# Nanobody design against a Xanthomonadales DUF4224 domain-containing protein

Target sequence: MSALLTPDDLQALTHKRQPAAQIRELRRMGLQPIVRADGTPAITWDAVNARMQGQAAKPRPQLNLRAFQKAG

Starting nanobody, numbered sequentially along the chain: QVQLQESGGGLVQAGDSLRLSCTTSGSRFNIRLIGWFRQAPGEEREFGASILWSGSPNYADSVKGRFTISRDNAKNTVYLQMNSLKAEDTAVYYCAAIGFDRALGGIPTIYWGQGTQVTVSS

In silico complex, binder last:
Amino acid sequence: MSALLTPDDLQALTHKRQPAAQIRELRRMGLQPIVRADGTPAITWDAVNARMQGQAAKPRPQLNLRAFQKAG
Amino acid sequence: QVQLQESGGGLVQAGDSLRLSCTTSGSRFNIRLIGWFRQAPGEEREFGASILWSGSPNYADSVKGRFTISRDNAKNTVYLQMNSLKAEDTAVYYCAAIGFDRALGGIPTIYWGQGTQVTVSS
């Protein structure tokens, strides 16, 4: 089971302190966080690493279409 | 524009150590997460280790305790210290990062290096 990103990890990854802003930034990166009851995002390192590999597997740069089609 | 260049690969014996380097050029402040993936012949690319700009490292279970990722921000370089190498570690090692590229309007973008070969003889 993969560990969750800590609050400090989320701040470092998103450069945002507020949960709503973090969620928006994660989604801009093509990630799909779970939103907890208190509004904070939850995401695993497995999900982050899988996103990086999925973008690399896509054919050449289709820039403004970004690879949102690959969830996780 | 961000470019990633790996170095430090080579042929070693099982039990040896190697240090890989990944040097970034271009917009260094746009990198949020950088790490190492590897691909053995005939296998899917797999995660090895990554490090946030804050210095927080993360490792795949297969390399935990043997590999150490670190960064030197003054040199724009991320290192992978690989100890106690095994034949199973033979692969092309790729540096990869997620960050902003200002030439692309500041959207988050994933960058990949060209890879460096690590071969571990038994």

All structures and outcomes here are computed predictions, and none was measured experimentally.

## CDR contacts with target Leu13, His15 and Arg28

The first candidate, Ile34Thr in CDR1 with Gly106Asn in CDR3, ranked higher than the start and became the current lead. Position 34 had no steady contact before or after. Gly106 had only grazed target Arg28, whereas Asn106 made a backbone hydrogen bond to it. That bond may have helped, but the pose also shifted and neither replacement was tested alone.

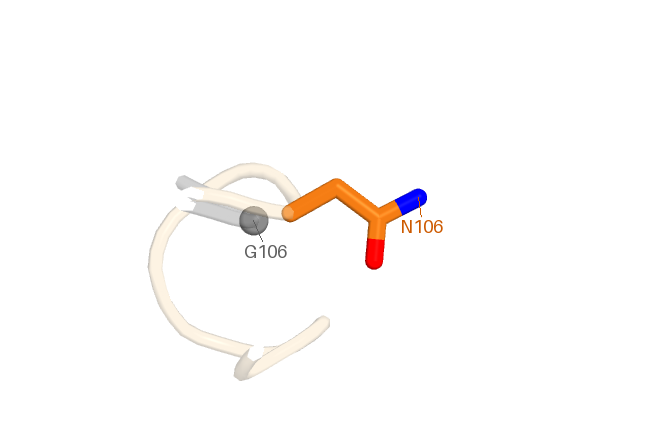
Gly106Asn, with the old side chain gray and the new one orange; target residues, blue in close-ups, are too distant to appear here. Each close-up shows one of several predicted models, with close polar atoms joined by dashes; the text goes by what most predictions agree on, which may be fewer bonds.

Arg32Leu, Asn58His and Pro108Ala together ranked lower than the current lead. In CDR1, Arg32 had hydrogen-bonded to target His15 and the backbone of Leu13 and Thr14. Leucine still lay against Leu13 and His15, but its side chain cannot form such bonds. In CDR2, His58 lacked the asparagine's bond to target Asn49, and in CDR3, Ala108 lost the proline's contact with target Arg28.

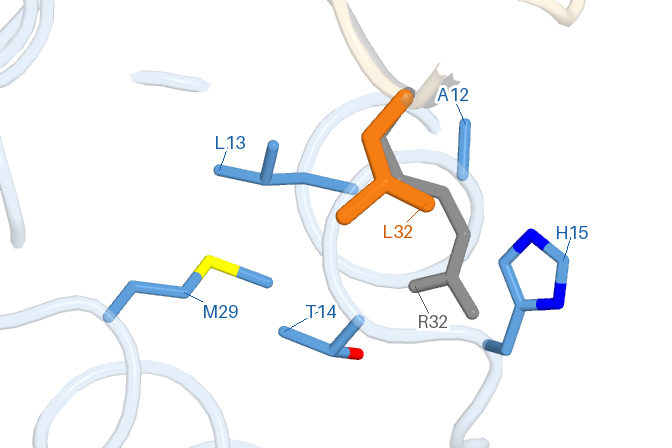
Arg32Leu beside target Leu13, Thr14 and His15.

The CDR2 pair Ser50Ala and Leu52Ser was predicted to be very harmful. Ser50 had hydrogen-bonded to target Asn49, and Leu52 had rested against target Asp9, Ala12, Leu13 and Trp45. No reliable pose emerged, so the cost of removing a hydroxyl and a well-packed hydrophobic side chain can only be inferred.

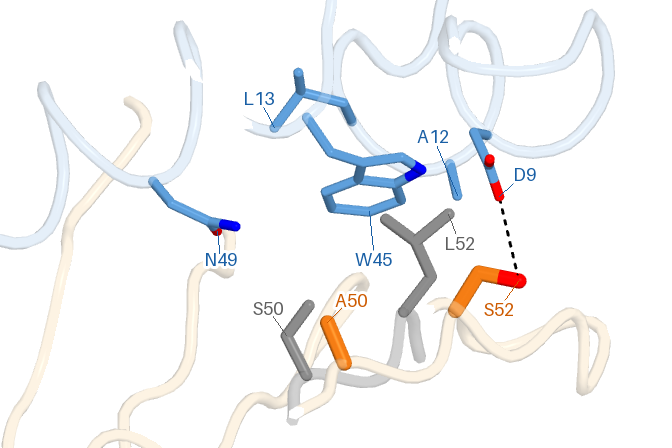
Leu52Ser and Ser50Ala near target Asp9, Leu13, Trp45 and Asn49.

On its own, Arg32Phe ranked far worse. The ring touched target Leu13, His15 and Met29, but the arginine's hydrogen bonds vanished and the pose moved. Extra hydrophobic contact apparently could not substitute for a long side chain that donates hydrogen bonds to the target's backbone.

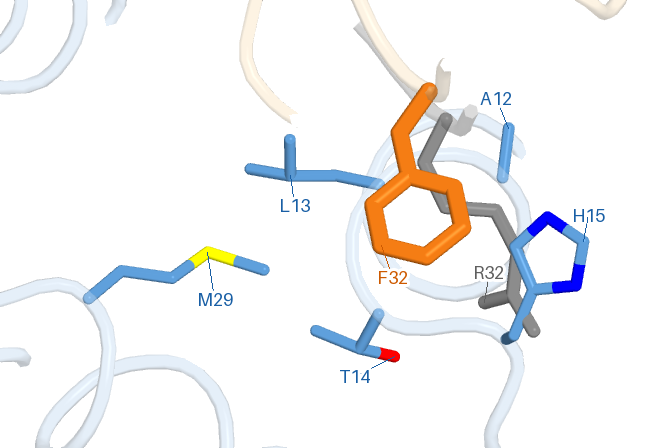
Arg32Phe with target Leu13, Thr14, His15 and Met29.

Combining Arg32Gly, Ser54Asp and Pro108Tyr gave a much lower ranking. The model could not place this nanobody with confidence. Glycine removed the arginine side chain entirely, aspartate added negative charge near target Asp8 and Asp9, and tyrosine added bulk where proline had met target Arg28 and Met29. Any of these could have contributed.

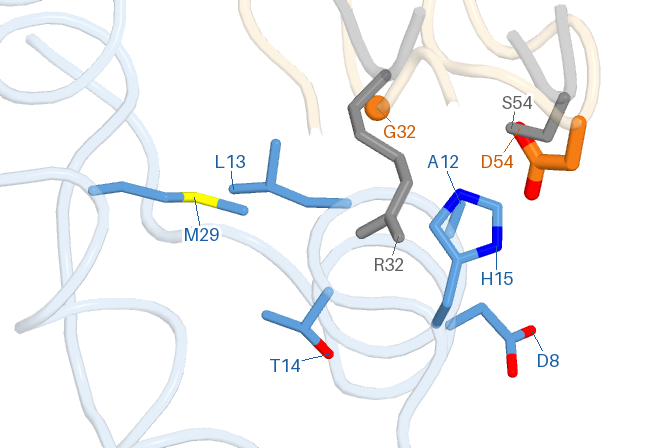
Arg32Gly and Ser54Asp near target Asp8, Ala12, Leu13 and His15.

## CDR2 and the target's Asp8 to Ala12 helix

The candidate with Leu52Thr, Ser56Ala and Phe100Val ranked far lower. The shorter Thr52 reached target Ala12 and Trp45 but no longer Asp9 or Leu13. Ala56 could not keep the serine's hydrogen bond to target Asp9, and in CDR3, Val100 lost the phenylalanine's contact with target Met29. Each smaller side chain gave something up, so no single one can be blamed.

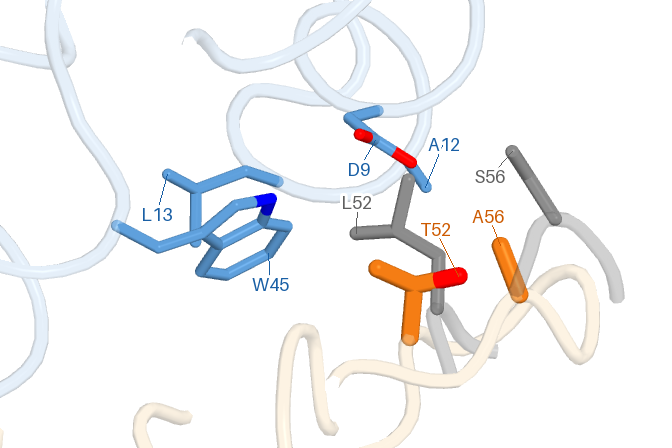
Leu52Thr and Ser56Ala with target Asp9, Ala12, Leu13 and Trp45.

Ser54Asn alone was predicted to be helpful and was carried forward. Serine had just brushed target Ala12. In a shifted pose, asparagine settled against it and hydrogen-bonded to the backbone of target Asp8. A longer, neutral hydrogen-bond donor seems to suit this acidic stretch.

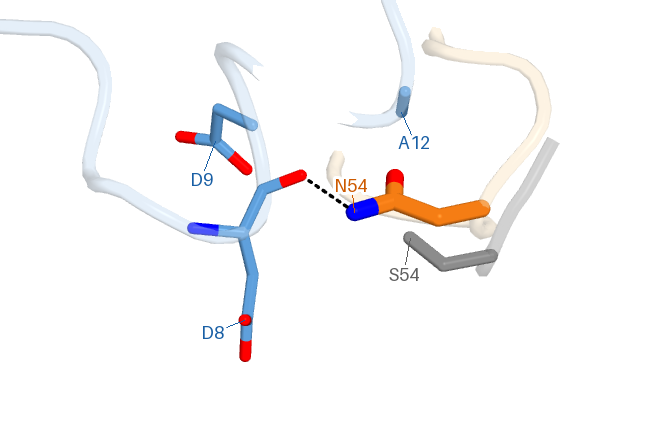
Ser54Asn beside target Asp8, Asp9 and Ala12.

Pro57Ala, Asn58His and Ile98Leu left the ranking about level, and the current lead stayed. Ala57 lost a marginal contact with target Trp45, while His58 kept its contact with Trp45 but made no bond to target Asn49. In CDR3, Leu98 sat more loosely against target Met29 and Met52 than isoleucine had. These interactions appeared dispensable here.

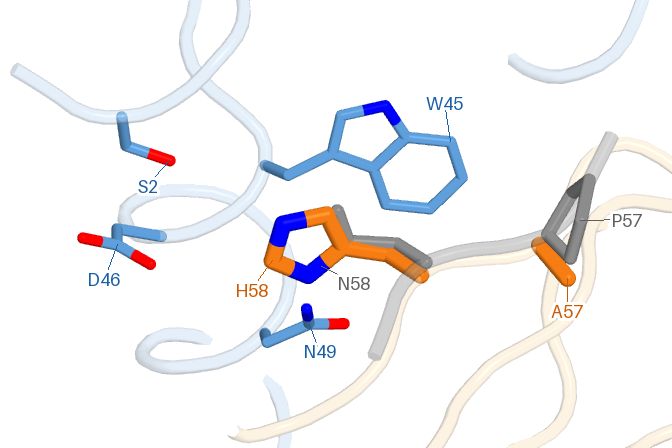
Asn58His and Pro57Ala near target Trp45 and Asn49.

The ranking fell sharply with Gly35Ser, Asn54Asp and Ile110Thr. Ser35 in CDR1 made closer contact with target Met52. Asp54 lost the bond to the target's Asp8 backbone, consistent with a carboxylate being unable to donate one. Thr110 in CDR3 traded packing against target Arg51 and Met52 for a hydrogen bond to Arg51. Binder Arg32 gained a salt bridge to target Glu25, but binder Arg45, Ser50 and Ser56 all lost hydrogen bonds, suggesting a widely disturbed interface.

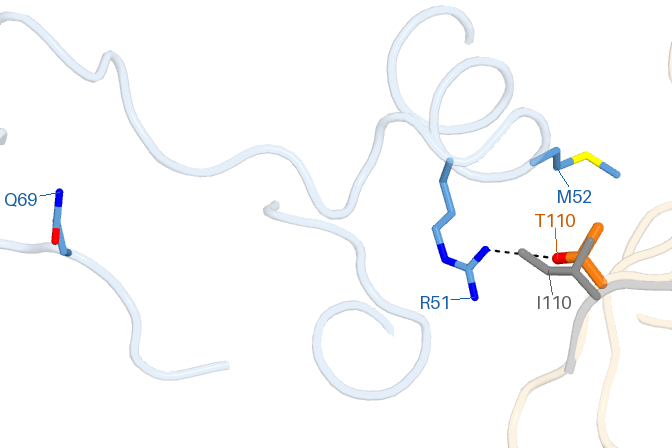
Ile110Thr beside target Arg51 and Met52.

## Around target Glu25, Met29 and Asp9

With Trp53Gly, Ile98Leu and Phe100Tyr, the next candidate ranked better and became the current lead. Trp53 in CDR2 had by then only skimmed target His15, so glycine gave up little. Leu98 kept contact with target Met52 but not Met29. Tyr100 retained the ring against Met29 and added a hydrogen bond to target Glu25. Its hydroxyl is a plausible source of the gain, though it was never tested separately.

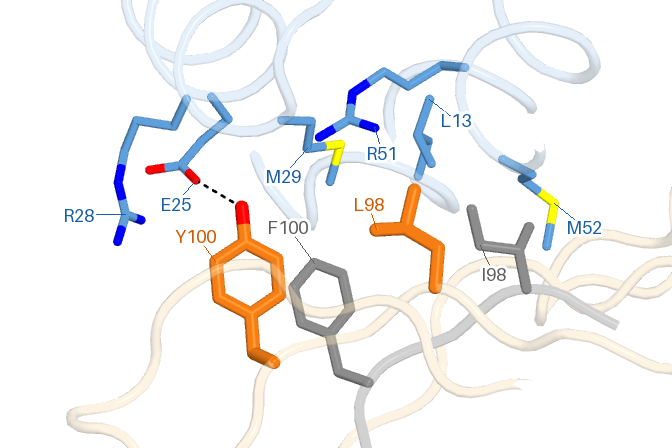
Phe100Tyr and Ile98Leu with target Glu25, Met29 and Met52.

Arg32Tyr, Ser50His and Tyr100Gln were predicted to be strongly harmful as a set. Tyr32 lay against target His15 and Met29 without the arginine's hydrogen bonds. His50 kept the bond to target Asn49 and added contact with Trp45. Gln100 bonded to target Arg28 but let go of Glu25 and Met29. The losses at binder positions 32 and 100 probably outweighed the new contacts.

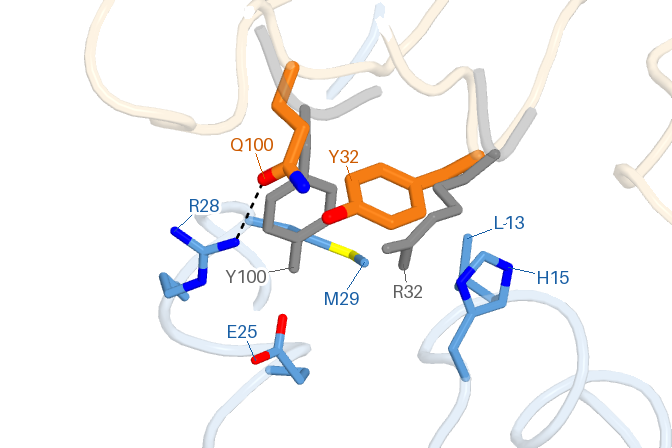
Arg32Tyr and Tyr100Gln near target His15, Glu25, Arg28 and Met29, with the old binder overlaid on the new pose.

Ser56Arg was predicted to be harmless but no improvement, and was not kept. A salt bridge and packing against target Asp9 replaced the serine's hydrogen bond. Elsewhere, binder Trp112 gained a hydrogen bond and Asn58 lost one. Either side chain seemed an adequate partner for Asp9.

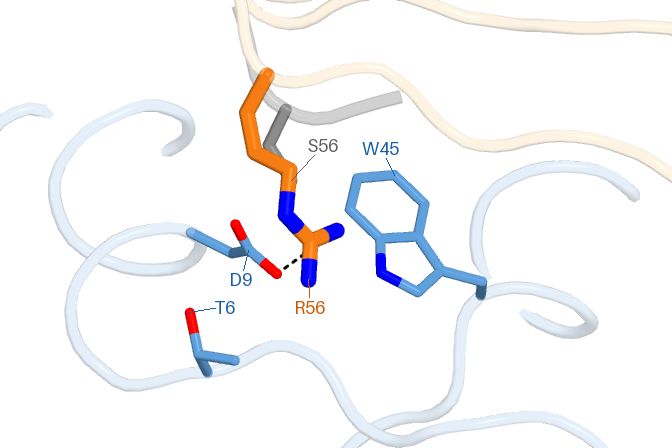
Ser56Arg with target Thr6, Asp9 and Trp45.

## The rim of the interface

The CDR3 replacement Tyr111Leu ranked about the same as the current lead, which was retained. Neither side chain contacted the target steadily, which probably explains the tolerance.

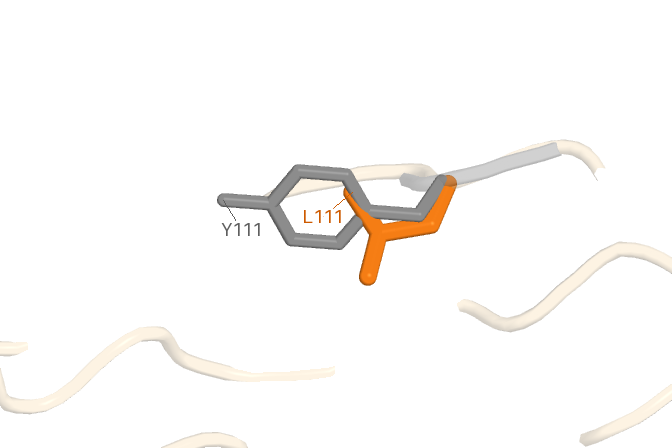
Tyr111Leu, with the old binder overlaid on the new pose and no target residue close enough to draw.

Pro57Ile also made little difference to the ranking and was set aside. Like proline, isoleucine hardly reached target Trp45. Binder Asn54 gained bonds to target Asp8 and Asp9 while Asn106 lost its bond to target Arg28, and these changes may have offset each other.

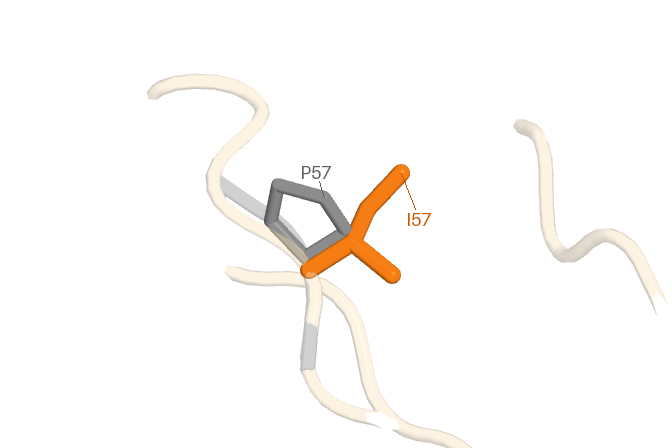
Pro57Ile, with no target residue near enough to be shown.

## CDR1 beside target Met52 and Leu13

A candidate carrying Gly35Phe, Ser56Gly and Tyr100Asn ranked much worse. Phe35 pressed against target Asn49 and Met52, but the pose shifted, and binder Leu33 and Ser50 lost their contacts with Met52 and Asn49 respectively, perhaps through crowding. Gly56 no longer bonded to target Asp9. Asn100 scarcely reached target Glu25 and lost Met29.

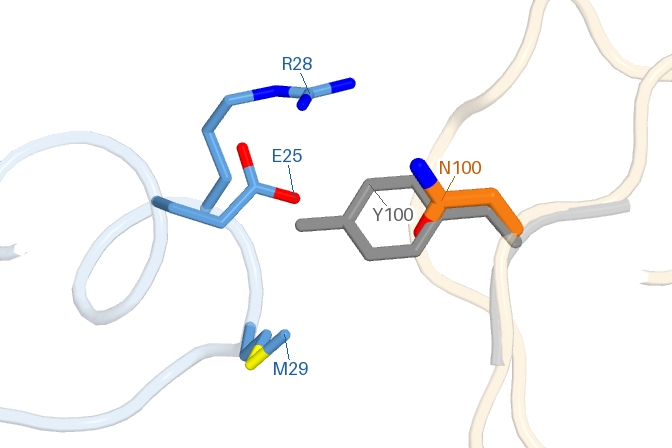
Tyr100Asn near target Glu25, Arg28 and Met29.

Arg32Ile with Leu33Ala ranked lower than the current lead. Ala33 still touched target Met52, as leucine had. Ile32 lay against target Leu13 and Met29 without the arginine's hydrogen bonds, the likelier cause given the other replacements at this position.

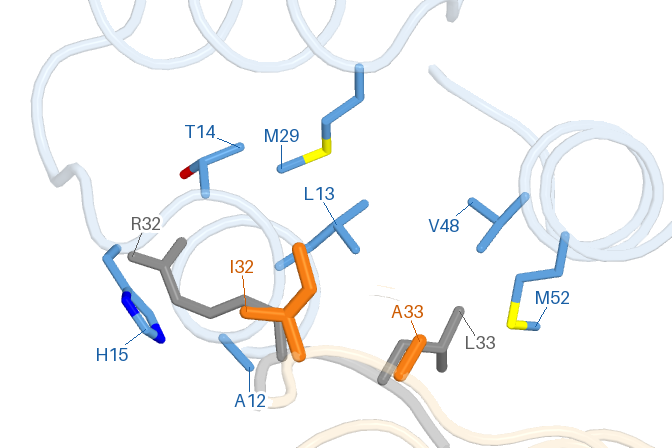
Arg32Ile and Leu33Ala with target Leu13, His15, Met29 and Met52.

## The resulting interface

The best design overall carried Ile34Thr, Trp53Gly, Ser54Asn, Ile98Leu, Phe100Tyr and Gly106Asn. It ranked far higher than the start, and its interface was predicted with confidence.

Final sequence: QVQLQESGGGLVQAGDSLRLSCTTSGSRFNIRLTGWFRQAPGEEREFGASILGNGSPNYADSVKGRFTISRDNAKNTVYLQMNSLKAEDTAVYYCAALGYDRALGNIPTIYWGQGTQVTVSS

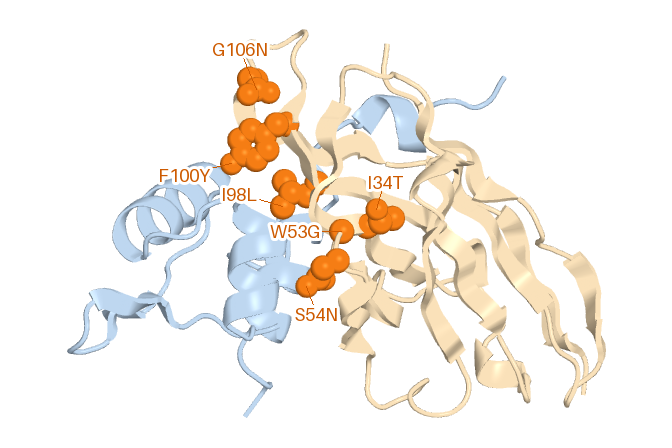
The final complex, with the target pale blue, the binder pale orange and side chains that differ from the start as orange spheres.

The predictions most clearly favor arginine at binder position 32, hydrogen-bonding to target His15 and the backbone of Leu13 and Thr14. They also favor neutral asparagine at 54 beside target Ala12, although its bond to Asp8 came and went. With support only from combined replacements, they favor leucine at 52 against target Leu13 and Trp45, and tyrosine at 100 spanning target Glu25 and Met29.

Hydrogen-bonding side chains appear to suit binder position 56, facing target Asp9, and position 50, facing target Asn49. Binder Leu33, Leu98 and Ile110 provided hydrophobic cover for target Met52, and Asn106 and Pro108 met target Arg28. Framework residues Phe37, Arg45, Phe47 and Trp112 contacted the target's Asn49 to Gln53 helix but were never varied.

Binder positions 57 and 111 look tolerant, and position 53 did not need its tryptophan. The predictions argue against replacing Arg32 with aliphatic or aromatic residues and, less directly, against aspartate at 54, smaller side chains at 52 or 100, and replacing Gly35.